Changing a minibinder against a PAS domain-containing protein

The target was a PAS domain-containing protein with this sequence: MAHLFICPNCGTRSTASDRQRGFSREARGCPKCGHTFLFELLDDYYPAPDAAFFAADQHGRLIHCGRGSFELTGLDDERVIGRPATEVLGLDWEDGTDYVEQALEWGVRVRDKRVRVHAEGDLPAEATADLFPAYDDDGGLLIILTPVKAAQSST

The starting minibinder had this sequence: QSLRERQYEIHMYLRREAKRLFKYVIAELNNDGSTTIEAEDDDYILIITIYKTVRVIMRLRPN

A model of the two together, with the target as the first chain:
Amino acid sequence: MAHLFICPNCGTRSTASDRQRGFSREARGCPKCGHTFLFELLDDYYPAPDAAFFAADQHGRLIHCGRGSFELTGLDDERVIGRPATEVLGLDWEDGTDYVEQALEWGVRVRDKRVRVHAEGDLPAEATADLFPAYDDDGGLLIILTPVKAAQSST
Amino acid sequence: QSLRERQYEIHMYLRREAKRLFKYVIAELNNDGSTTIEAEDDDYILIITIYKTVRVIMRLRPN
């Protein structure tokens, strides 16, 4: 049975014939860009080409901004690393639940949640969020924000 | 104590026990608000679903 993984930097999907021990990142790097750790996916998850990738630590503080992050937010890695992801991205969840906190606290993957993104002075954008926690000793969270296109949201 | 708080307590207890017994444990928040814990070793996969009503369903199958 194949297990699917995704790179938080370039979004490259990869497979293994069995799970890595402990969802660990130390034994596996991204086959495309060499990023040092991966997140495990649900079956059938395929990130959109315009999806924005962010990684946070076990406390919800940004540790990486990957593919699409600048296009969505205008944020520079060096200015935002170490800051709370929810604050920096200005996440305003449609149903009022803090899904970053839920994913980290419960250790659960979260999919398809509507969120407004108010990154530092930019006009707000609407997105859907998919969140994938790491289950190893280091913890962490992959945050994938897919912009909601005007044609899809207006109809 | 709310049912959501009770669901959380059950989820965390079962996830900790699954991690003690199996090599790999992952979990998901389902769209209906239930949570699913999947625990795996070389021989078996254990799937636990914990509903908002605090019903718990467990399935064990060969890997």

All structures and effects on binding described here were computed predictions, not laboratory measurements.

Round 1. The binder's changes were R to Y at position 4, E to V at 28, L to V at 29 and N to F at 31. R4 had touched target W106, E28 target R109, and L29 target Y99, V108 and V110, while N31 grazed target K113. This variant was predicted to bind about as tightly as the starting design, which remained the baseline. The shorter V29 lost target Y99 but kept its backbone hydrogen bond with target R109, which may have helped preserve binding.

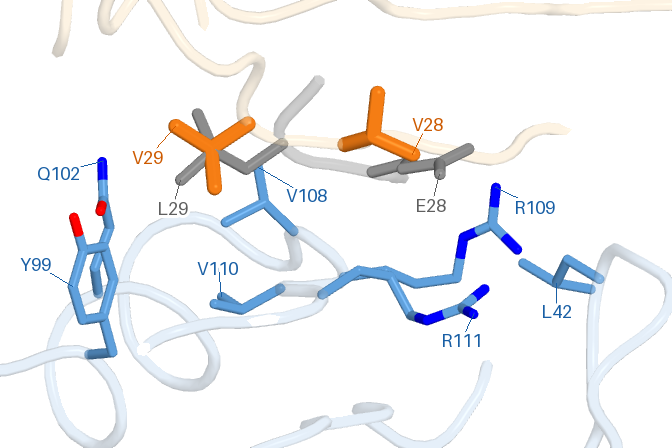
L to V at 29 and E to V at 28, with old side chains gray, new ones orange and target residues, including Y99, V108 and R109, blue. Only one of the repeated predictions is pictured each time, with dashes for its possible hydrogen bonds; the text follows the consensus of the predictions, so the two can differ.

Round 2. The change was T to V at position 35, a strand site resting against target W106. It tended to worsen predicted binding greatly and was dropped. The variant could not be placed reliably on the target. Valine replaces threonine's hydroxyl with a methyl group, but the contacts did not explain so large an effect.

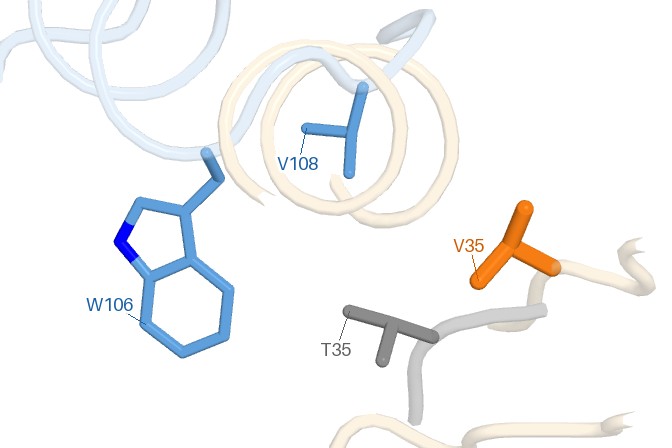
T to V at 35, overlaid on the baseline pose beside target W106 and V108.

Round 3. The first helix received R to W at position 4, Q to M at 7, Y to W at 8 and H to I at 11. All had touched target W106, and H11 had hydrogen-bonded to its backbone. With these changes, the binder was expected to bind far worse, so none was kept. The replacements still touched target W106, but isoleucine could not supply histidine's hydrogen bond, suggesting that hydrophobic contact alone was insufficient.

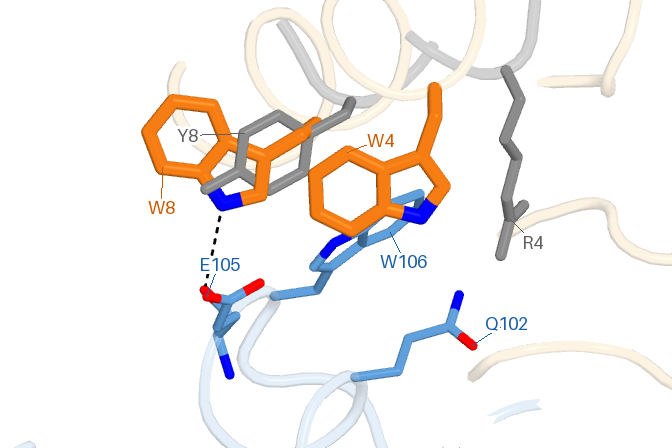
Y to W at 8 and R to W at 4, near target Q102, E105 and W106.

Round 4. The change was E to I at position 38, a strand site without steady target contact. The predicted affinity exceeded the baseline's, and this variant became the baseline. I38 made no steady contact either, but M12 now met target W106, K19 bonded to the backbone of target Y135, and R15 traded its bond to target W106 for a salt bridge with target D137. Isoleucine favors strands, so the benefit may have been indirect.

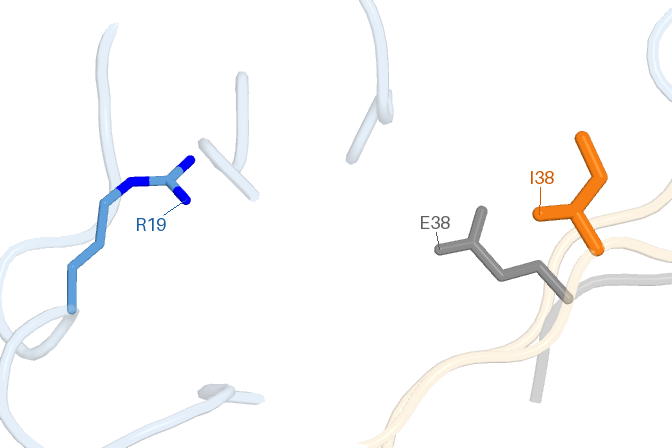
E to I at 38, with target R19.

Round 5. The changes were Q to I at position 7, H to L at 11 and R to N at 15. Q7 and H11 had touched target W106, while R15 paired with target D137. Judged against the baseline, the modelled hold was far looser, and the variant was discarded. No dependable binding arrangement emerged, possibly because H11's hydrogen bond and R15's charge disappeared together.

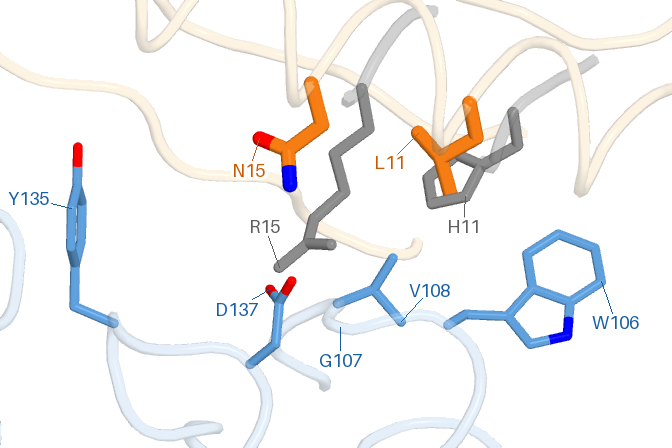
H to L at 11 and R to N at 15, near target W106, G107 and D137.

Round 6. This round combined H to N at position 11, R to L at 15 and T to S at 53. H11 had bonded to target W106 and R15 to target D137, whereas T53 had no steady partner. The variant was predicted to bind far less tightly, and the baseline stood. N11 kept the hydrogen bond, and L15 lay against target G107 and Y135. However, positions 15 and 19 both lost salt bridges with target D137, a plausible cost.

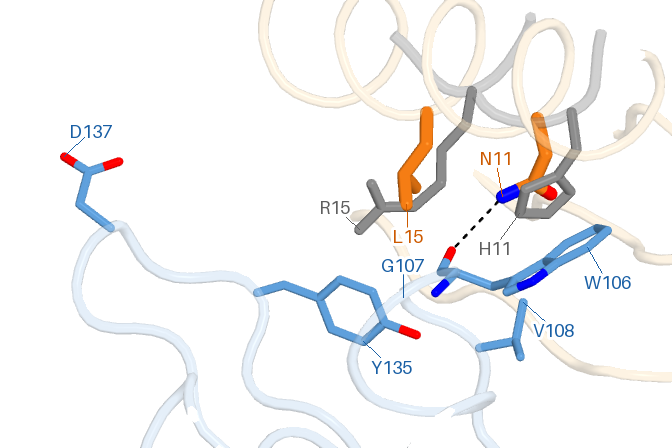
R to L at 15 and H to N at 11, near target W106, Y135 and D137.

Round 7. The changes were Q to E at position 7, E to K at 28 and E to Q at 40. Q7 had touched target W106, E28 had formed a salt bridge with target R109, and E40 had touched target M1. The set tended to worsen computed binding sharply and was dropped. The binder's placement became uncertain, perhaps because K28 brought a positive charge beside the target's arginine.

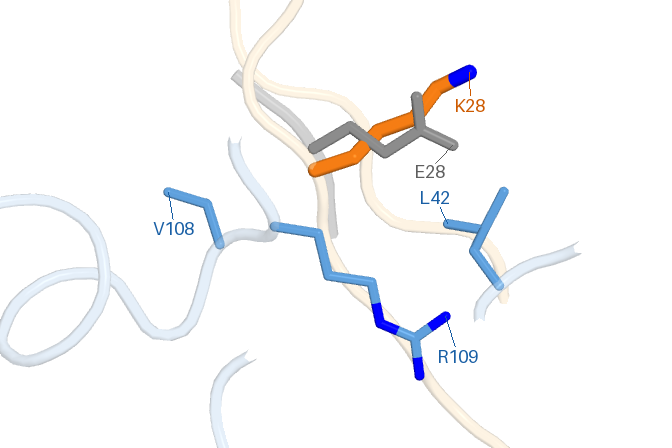
E to K at 28, with target L42, V108 and R109.

Round 8. The binder received R to F at position 4, I to V at 26, E to L at 28 and L to V at 29. The old residues had contacted, respectively, target W106, L42, R109 and the patch around V108. Once changed, the binder was expected to bind far worse, so the baseline stayed. No reliable complex was obtained. Trimming two hydrophobic side chains while removing a salt bridge may have weakened the first strand's grip.

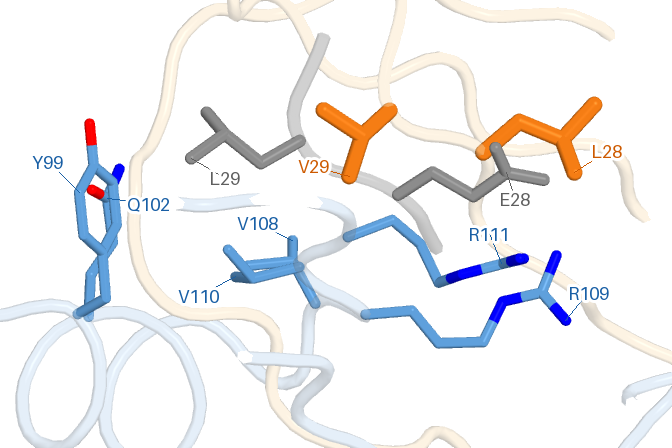
L to V at 29 and E to L at 28, overlaid on the baseline pose near target Y99, V108 and R109.

Round 9. The changes were H to Q at position 11, K to G at 19, K to Y at 23 and A to E at 27. H11 had engaged target W106, K19 target Y135 and D137, and A27 target V108 and R109, while K23 brushed target Y135. Predicted affinity trailed the baseline's by far, and the set was abandoned. No trustworthy placement emerged. Glycine may have destabilized the helix, or glutamate may have fitted poorly against target V108.

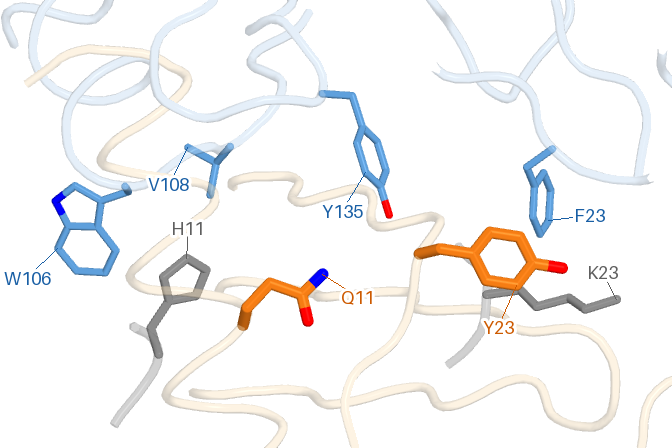
H to Q at 11 and K to Y at 23, overlaid on the baseline pose near target W106 and Y135.

Round 10. The change was A to L at position 27, where alanine had touched target V108 and shared a backbone hydrogen bond with target R109. Against the baseline, the modelled hold was looser, so alanine stayed. L27 retained both interactions, leaving the loss unexplained by contacts, although the site may have suited a small side chain.

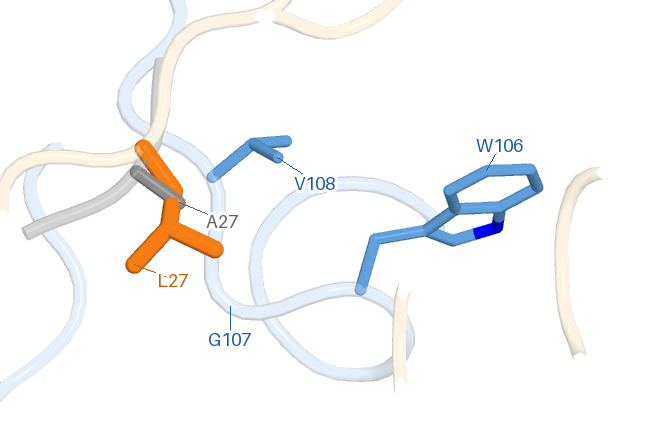
A to L at 27, beside target W106, G107 and V108.

Round 11. The change was E to F at position 28, whose glutamate had lain against target R109 in a salt bridge. This variant was predicted to bind far less tightly and was set aside. It found no convincing position on the target, and losing the charge pair was a likely cause. Valine had been tolerated here in round 1, but among other changes and against a baseline lacking that bridge.

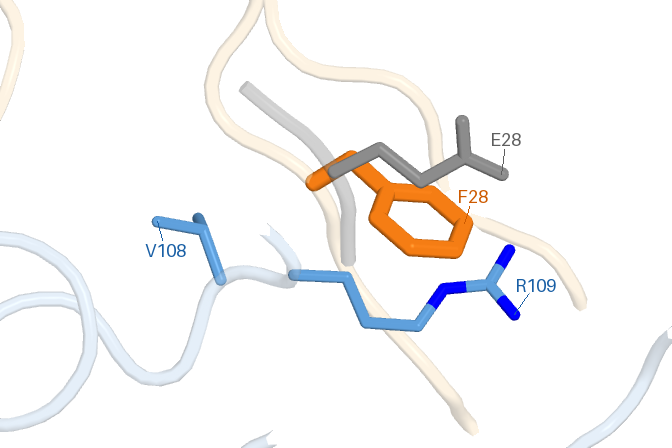
E to F at 28, overlaid on the baseline pose beside target V108 and R109.

Round 12. This round combined Y to L at position 8, M to F at 12, T to V at 35 and E to Y at 40. The first three had touched target W106, and E40 target M1. Together they tended to improve predicted binding, giving a new baseline. L8, F12 and V35 all met target W106, while Y40 reached target M1, H3 and L42 and hydrogen-bonded to that histidine. R15 shifted from target D137 to G107. Better packing at either patch may have helped, though no change was isolated. V35, unfavorable alone in round 2, apparently depended on its surroundings.

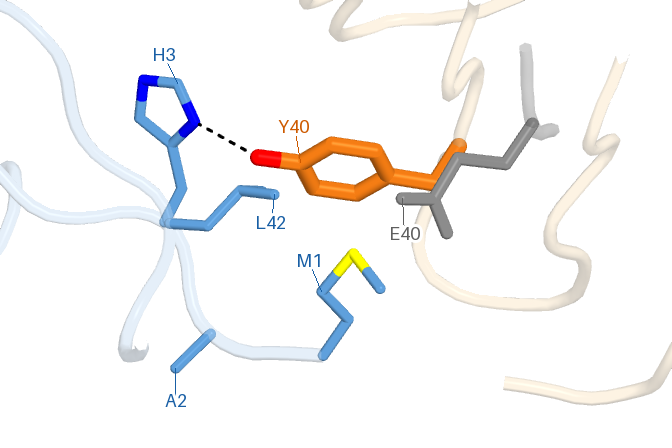
E to Y at 40, with target M1, A2, H3 and L42.

Round 13. The changes were R to Y at position 4, I to T at 47 and I to V at 57. Only R4 had made steady contact, with target W106. With these in place, the binder was expected to bind better, and it became the baseline. Y4 lay against target W106 and hydrogen-bonded to both it and target E105, while T47 and V57 had no steady partners. Tyrosine's ring and hydroxyl offered a plausible explanation, but it was never tried alone, and its combination in round 1 had brought no gain.

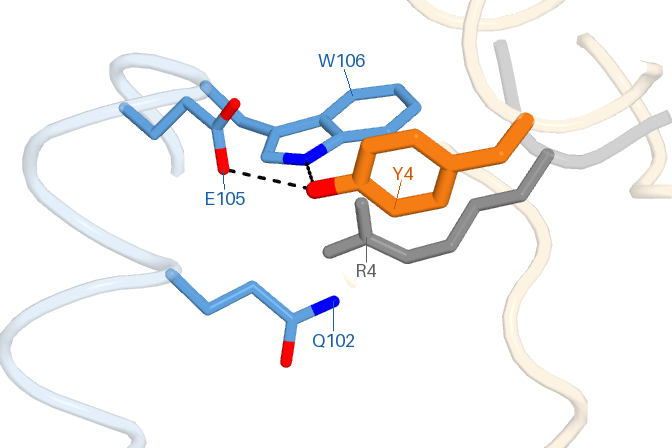
R to Y at 4, near target Q102, E105 and W106.

Round 14. The binder received F to Y at position 12, Y to N at 24, E to L at 28 and N to Y at 63. These sites had contacted target W106, H3, R109 and M1, respectively. Computed affinity fell far below the baseline's, and nothing was kept. Y12 and N24 gained hydrogen bonds to target E105 and R19, but L28 lost the salt bridge and Y63 lost target M1. Those losses probably outweighed the gains.

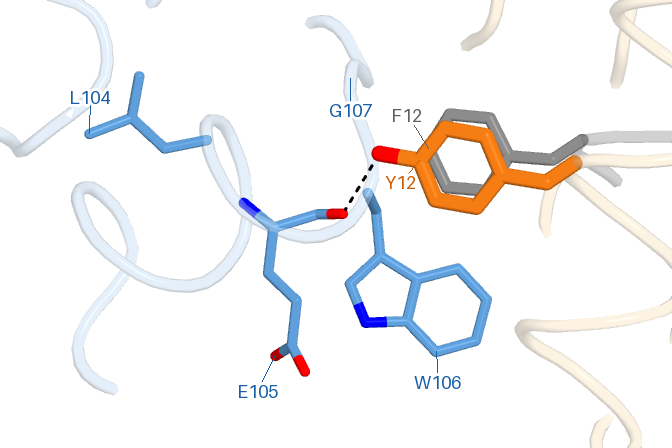
F to Y at 12, near target E105, W106 and G107.

Round 15. The change was Q to K at position 7, which had rested on target W106. The predicted hold was neither clearly firmer nor looser than the baseline's, so glutamine stayed. K7 kept the contact, suggesting that either long polar side chain could serve. Elsewhere, R15 gained a hydrogen bond to target W106 and K19 lost one to target Y135.

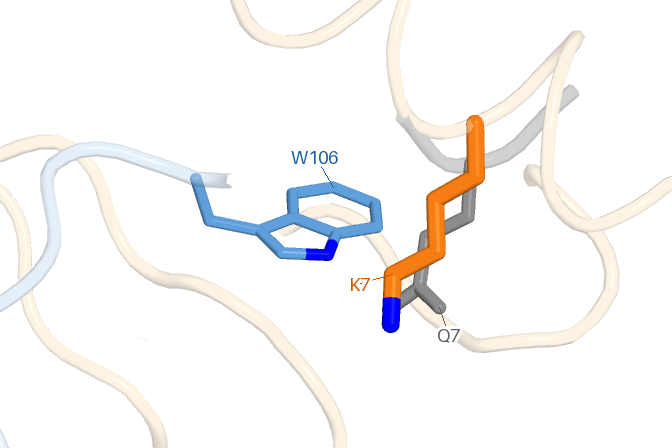
Q to K at 7, beside target W106.

Round 16. The changes were R to F at position 15, I to N at 38, Y to E at 40 and V to P at 57. R15 had bonded to target G107, I38 and Y40 had met the target's amino terminus, and V57 had no steady partner. The variant was predicted to bind far less tightly and was rejected. E40 only grazed target M1, and the other replacements made no steady contact. Losing the terminal patch probably mattered, and proline may also have disrupted its strand.

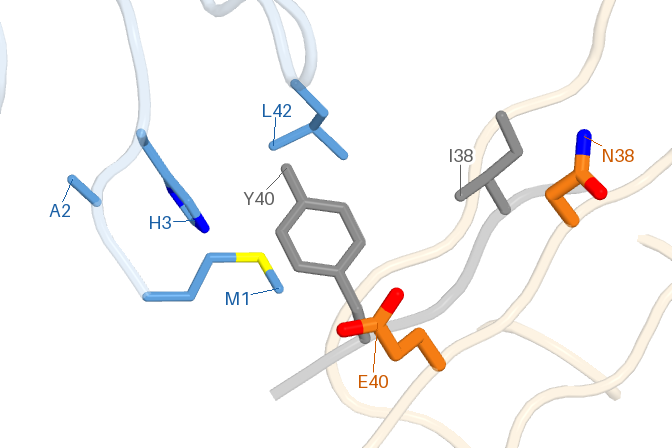
Y to E at 40 and I to N at 38, with target M1, H3 and L42.

The best design was that of round 13, which also carried the changes from rounds 4 and 12 and was predicted to bind far better than the start. Its sequence was: QSLYERQLEIHFYLRREAKRLFKYVIAELNNDGSVTIIAYDDDYILTITIYKTVRVVMRLRPN

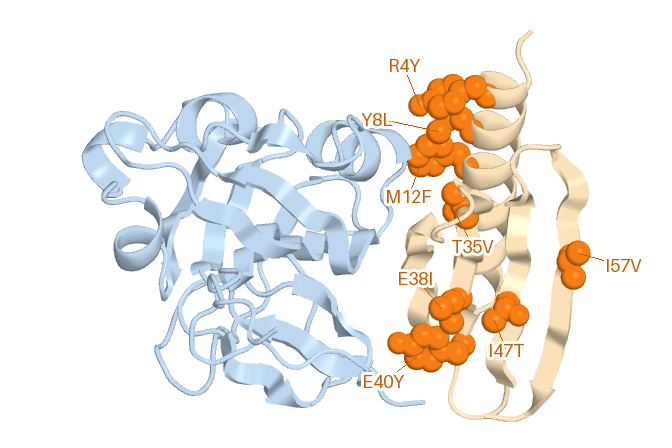
The final complex, with the target pale blue, the binder pale orange and side chains differing from the start as orange spheres.

The predictions favored surrounding target W106 with aromatic and aliphatic side chains, here binder Y4, L8, F12 and V35, together with hydrogen bonds from Y4, H11 and R15. Every variant lacking H11 fared far worse, although each carried other changes. Position 7 accepted glutamine or lysine.

Along the binder's first strand, they favored backbone pairing with target R109, supported by a small residue at 27, an acidic one at 28 and leucine at 29 reaching target Y99, V108 and V110. At the target's amino terminus, the preferred design offered hydrophobic I38, aromatic Y40 and hydrogen-bonding N63. The predictions argued against bulk at 27 and against giving up the salt bridge at 28. Less directly, they discouraged stripping the helix of its polar contacts or placing glycine in the helix or proline in a strand.